# Nanobody substitutions against a bacterial polyketide cyclase/dehydrase

The starting design is a 119-residue nanobody (VHH) that the modelling cannot place reliably on its target, a bacterial polyketide cyclase/dehydrase. Nothing here is measured: every structure and every effect is a prediction.

Target sequence: MYPFDISHPIKGKASVEINKPVDEVFRFVGEHFFDNYPKWALEVSEFNLLTGKQVFVGAKAKQIRQDQDEKVESVFEVSEFEPPQKVTLKAVDASFRNTYRFSAKAGQDVTELEYSFEILELEPFMWPFEHSIRTAIEEGAEHTVENIKNLMDEELDCQRLTDRAI

Starting design: QLQLVESGGGLVQPGGSLRLSCEASGSNFRIDSDAWYRQAPGKQRELVAWILYDGISDYADSVKGRFTISRDNAKNTVYLQMNSLRPEDTAIYYCAAWTPSGHGGKVHWGKGTPVTVSS

Residues are numbered sequentially along each chain, with no antibody scheme. Substitutions are always in the binder, and each step is compared with the reference, the best design so far.

## Step 1: G104I

G104 lies in CDR3 and, without a dependable pose, has no contacts to assign. Isoleucine here is predicted to strengthen binding greatly, and the variant becomes the reference. The nanobody now has a defined position, with I104 against target I119. A hydrophobic side chain probably supplies an anchor that glycine cannot, and may also stiffen the loop.

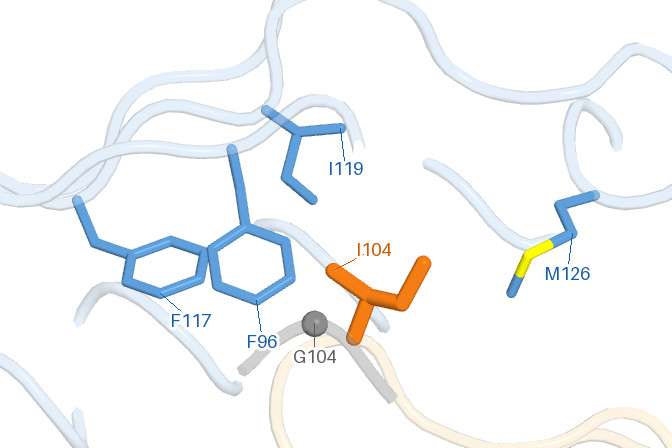
G104I, with the old side chain in gray, the new one in orange and target F96, F117, I119 and M126 in blue. Only one of the repeated predictions is pictured each time, with dashes for its possible hydrogen bonds; some don't hold up in repeat predictions, and the text doesn't count them.

## Step 2: S101K

S101 in CDR3 forms a hydrogen bond with target E70. The lysine variant is far inferior by the score and is dropped. K101 only grazes target Q68 and A136, while binder W50 and D58 lose target F4. Although its charge complements E70, lysine seems too long to replace serine's close-range bond.

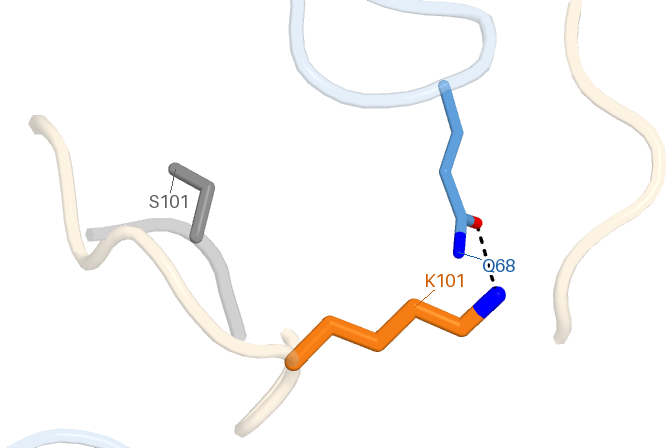
S101K near target Q68, with the old binder laid onto the new pose.

## Step 3: W98L

W98 in CDR3 rests against target F129, S132 and I133. Leucine is predicted to weaken binding severely, so tryptophan stays. No reliable pose remains, which suggests that the broad indole ring helps seat the binder on this largely hydrophobic patch.

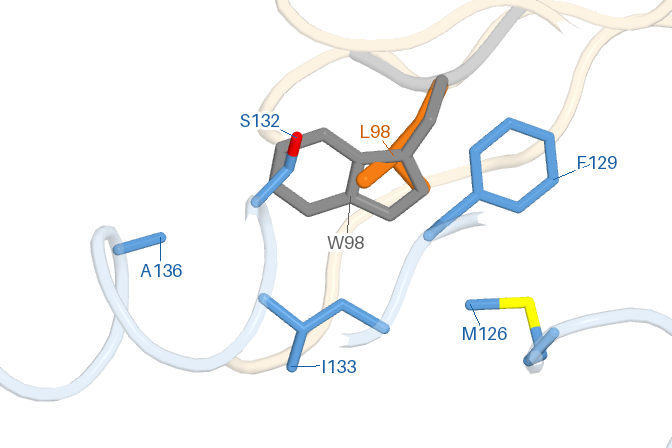
W98L with target M126, F129, S132, I133 and A136.

## Step 4: P100Y

P100 in CDR3 makes only glancing contact with target D67 and A136. Tyrosine is predicted to be very harmful and is not kept. The variant cannot be placed with confidence, and proline's sparse contacts do not explain why. The rigid aromatic ring may simply not fit here.

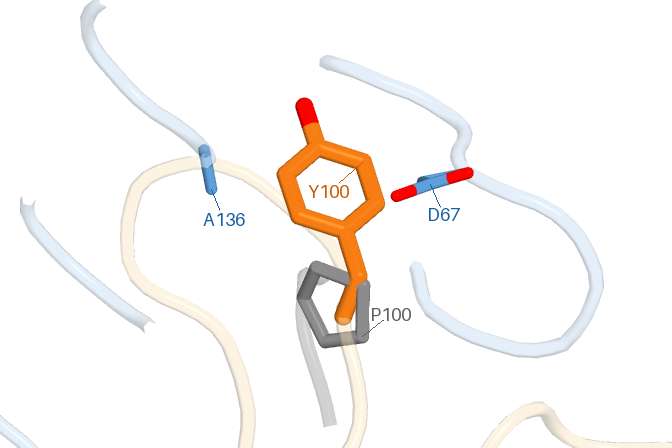
P100Y with target D67 and A136.

## Step 5: A96K

A96, at the base of CDR3, just reaches target F129. By the score, lysine is far inferior, and the reference stands. The pose again becomes uncertain, plausibly because a long, charged side chain is hard to accommodate beside the target's nonpolar surface.

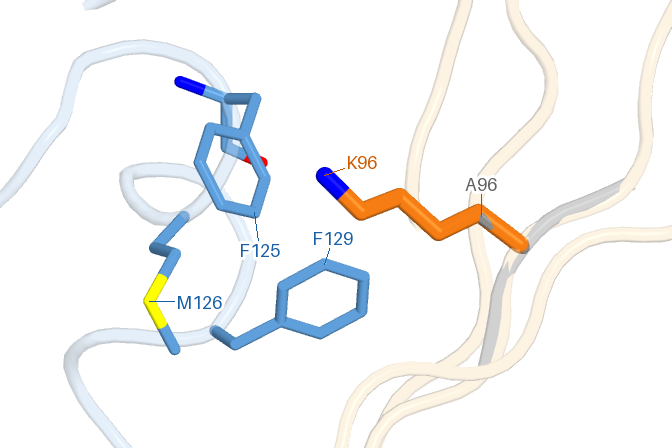
A96K with target F125, M126 and F129, the variant laid onto the earlier design's pose.

## Step 6: K106R

K106 in CDR3 lies against target E70 and forms a salt bridge with it. Arginine is predicted to be harmless but no real help, so lysine remains. R106 makes the same contacts, while binder S101 gains target D67 and binder H103 loses target F117. Either positive side chain appears to serve.

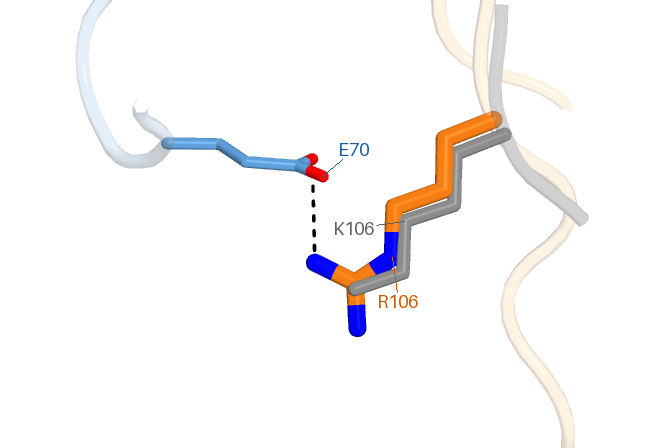
K106R beside target E70.

## Step 7: D34N+S57A+I104G

D34 in CDR1 brushes target F129, S57 in CDR2 has no consistent partner, and I104 sits against target I119. Together the substitutions are predicted to weaken binding greatly, and none is carried forward.

N34 and A57 engage the target as little as their predecessors. G104 only skims target I119, I133 and I137; binder H103 loses target F96, though binder Y37 gains target F125. Given step 1, losing the isoleucine is the likeliest cause, but the other substitutions cannot be judged separately.

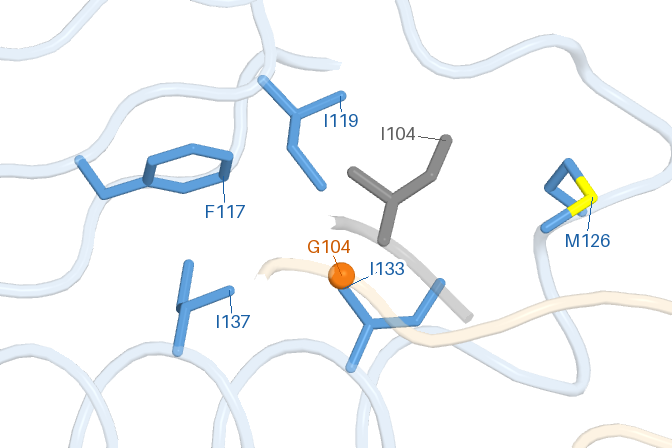
I104G with target F117, I119, M126, I133 and I137.

## Step 8: S33A

S33 in CDR1 touches target F129 and hydrogen-bonds to target S132. The prediction marks alanine as very harmful, and serine is retained. A33 still meets F129 but has no hydroxyl to offer S132, so that hydrogen bond probably matters a great deal.

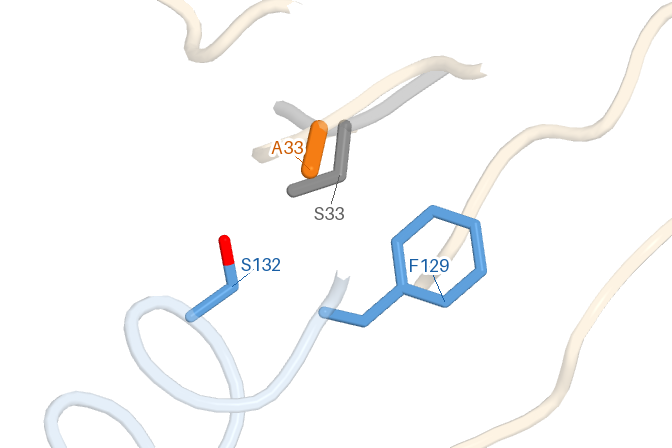
S33A with target F129 and S132.

## Step 9: I104L

I104 contacts target I119. Its isomer leucine is inferior by the score and is set aside. L104 reaches target F96 and F117 as well as I119, and binder Y37 and R45 gain target F125. However, binder V107 loses F125 and binder L52 loses target H131. Isoleucine's branching near the backbone may hold the loop in a better shape, even though leucine touches more residues.

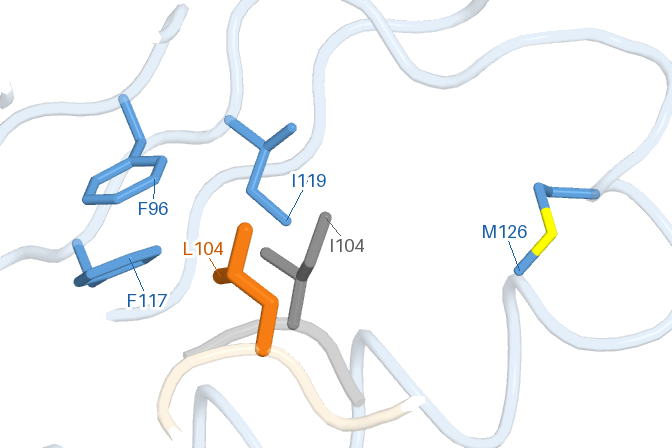
I104L with target F96, F117, I119 and M126.

## Step 10: L52H

L52 in CDR2 leans on target H131. Histidine leaves predicted binding about the same, and the reference is unchanged. H52 has no lasting target contact; binder A35 also loses target F129, and binder D58 loses target F4. In exchange, binder D32 hydrogen-bonds to target S132, and binder Y37 and W50 meet target F125 and P3, respectively. These gains and losses may cancel.

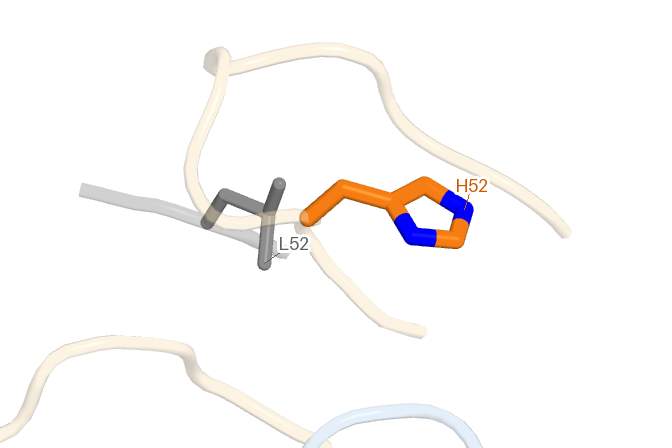
L52H, with the old binder laid onto the new pose and no target residue close enough to draw.

## Step 11: W98F

W98 spans target F129, S132 and I133. Phenylalanine is predicted to weaken binding sharply and is rejected. F98 touches the same residues, but the pose shifts and binder H103 loses target F96. Taken with W98L, this suggests that the site needs tryptophan's size and shape, beyond hydrophobic or aromatic character alone.

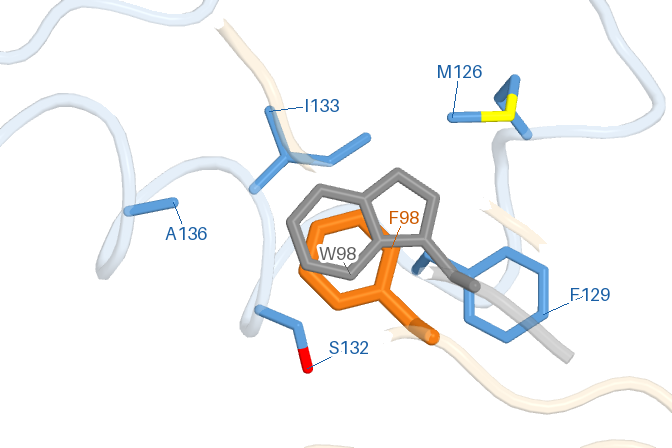
W98F with target M126, F129, S132, I133 and A136.

## Step 12: H103E

H103 in CDR3 hydrogen-bonds to target Q63 and R65 and lies against target R65, F96 and F117, all on strands. Glutamate is predicted to be helpful, giving a new reference.

E103 keeps the packing and the bond to Q63, and now forms a salt bridge with R65. This charge pairing is the likely source of the gain. Elsewhere, binder Q1 adds a backbone hydrogen bond to target D69, binder W50 meets target P3 and binder S101 settles against target E70, while binder D58 leaves target F4.

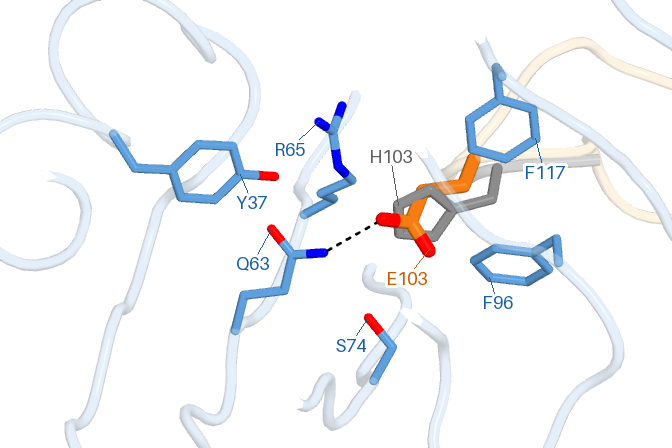
H103E with target Y37, Q63, R65, S74, F96 and F117.

## Step 13: N28T

N28 in CDR1 rests on target Q68. Threonine is level with it by the score, so the reference keeps asparagine. T28 preserves the contact and adds a hydrogen bond to Q68, which may be worth little if it merely replaces a bond to water.

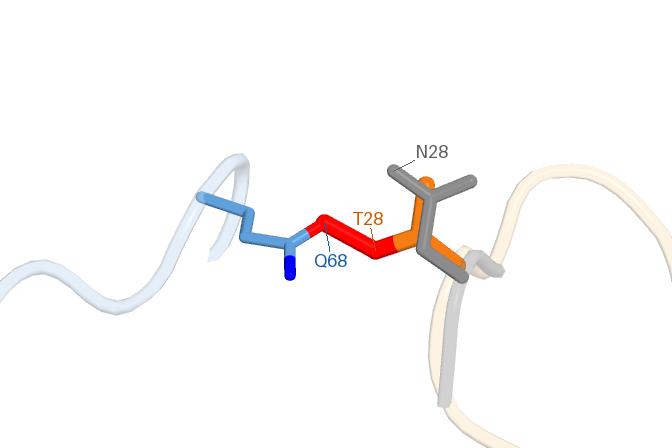
N28T beside target Q68.

## Step 14: N28T+F29V+P100R

In CDR1, N28 touches target Q68 and F29 covers target D67 and Q68; P100 in CDR3 has no persistent contact in this reference. The combination is predicted to strengthen binding, and all three substitutions enter the reference.

T28 hydrogen-bonds to Q68, V29 touches only Q68, and binder S27 gains a hydrogen bond to target D69. R100 lies along the target helix at A136 and forms a salt bridge with target E139. That bridge is a plausible contributor, and arginine's flexibility may let it fit where tyrosine apparently cannot. N28T alone is neutral, but neither F29V nor P100R is tested singly, so the credit belongs to the set.

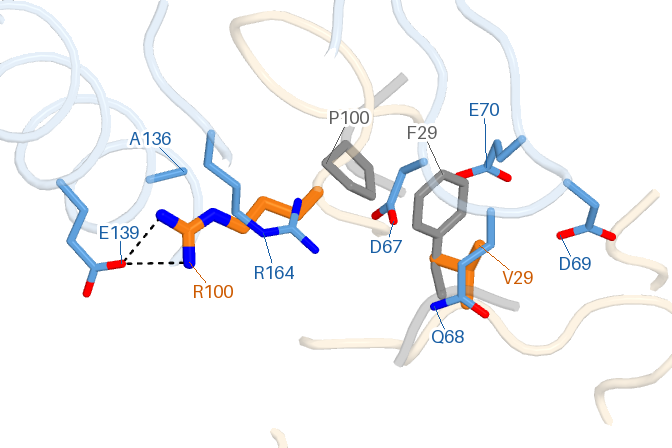
F29V and P100R with target D67, Q68, D69, E70, A136, E139 and R164, the old binder laid onto the new pose.

## Step 15: S27Y

S27 in CDR1 is hydrogen-bonded to target D69. Tyrosine is predicted to be harmful, and serine stays. Y27 hardly reaches D69, although binder W50 gains target M1. The ring probably carries the hydroxyl too far out to keep the bond.

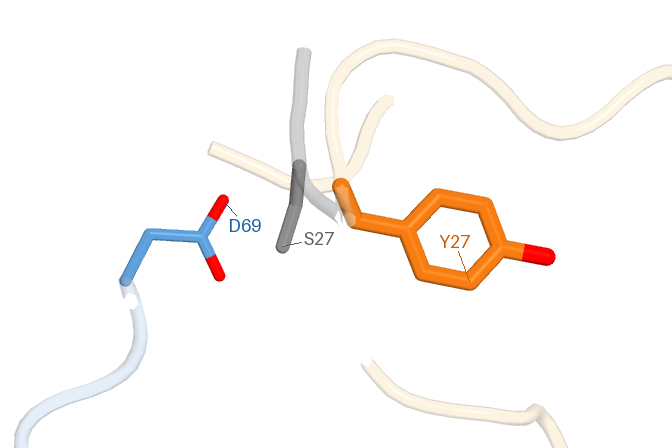
S27Y beside target D69.

## Final design: N28T+F29V+P100R+H103E+G104I

The best design is the reference from step 14. It is far superior to the start by the score, and its interface is predicted with confidence.

Final sequence: QLQLVESGGGLVQPGGSLRLSCEASGSTVRIDSDAWYRQAPGKQRELVAWILYDGISDYADSVKGRFTISRDNAKNTVYLQMNSLRPEDTAIYYCAAWTRSGEIGKVHWGKGTPVTVSS

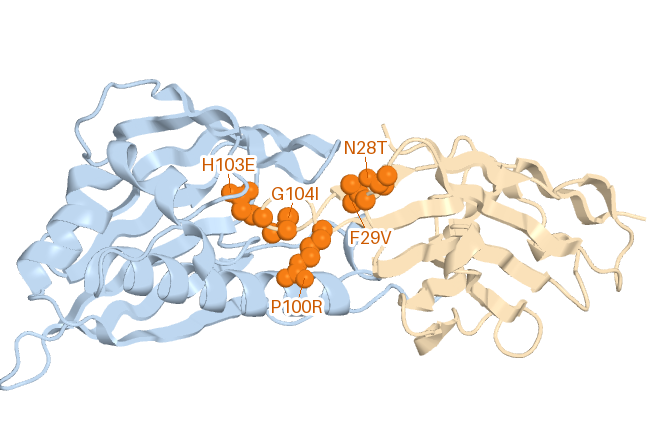
The final complex, with the target pale blue, the binder pale orange and side chains that differ from the start as orange spheres.

## What this target wants

The predictions favor a hydrophobic core built mainly from CDR3. Binder I104 meets target F96, F117, I119 and M126, while binder W98 covers target F129, S132, I133 and A136. Binder A35, W50 and V107, with framework Y37, L47 and W109, surround the target stretch from F125 to F129.

Around this core, they favor matched charges and short polar side chains. Glutamate at binder 103 pairs with target R65, and arginine at 100, favored as part of a combination, pairs with target E139. Lysine or arginine at 106 suits target E70. Binder serines 27, 33 and 101 hydrogen-bond to target D69, S132 and E70, respectively. Binder positions 28 and 52 tolerate the alternatives tried.

The predictions disfavor shrinking W98, replacing I104 with glycine or even leucine, giving up those serine bonds, and placing lysine at 96 or tyrosine at 100.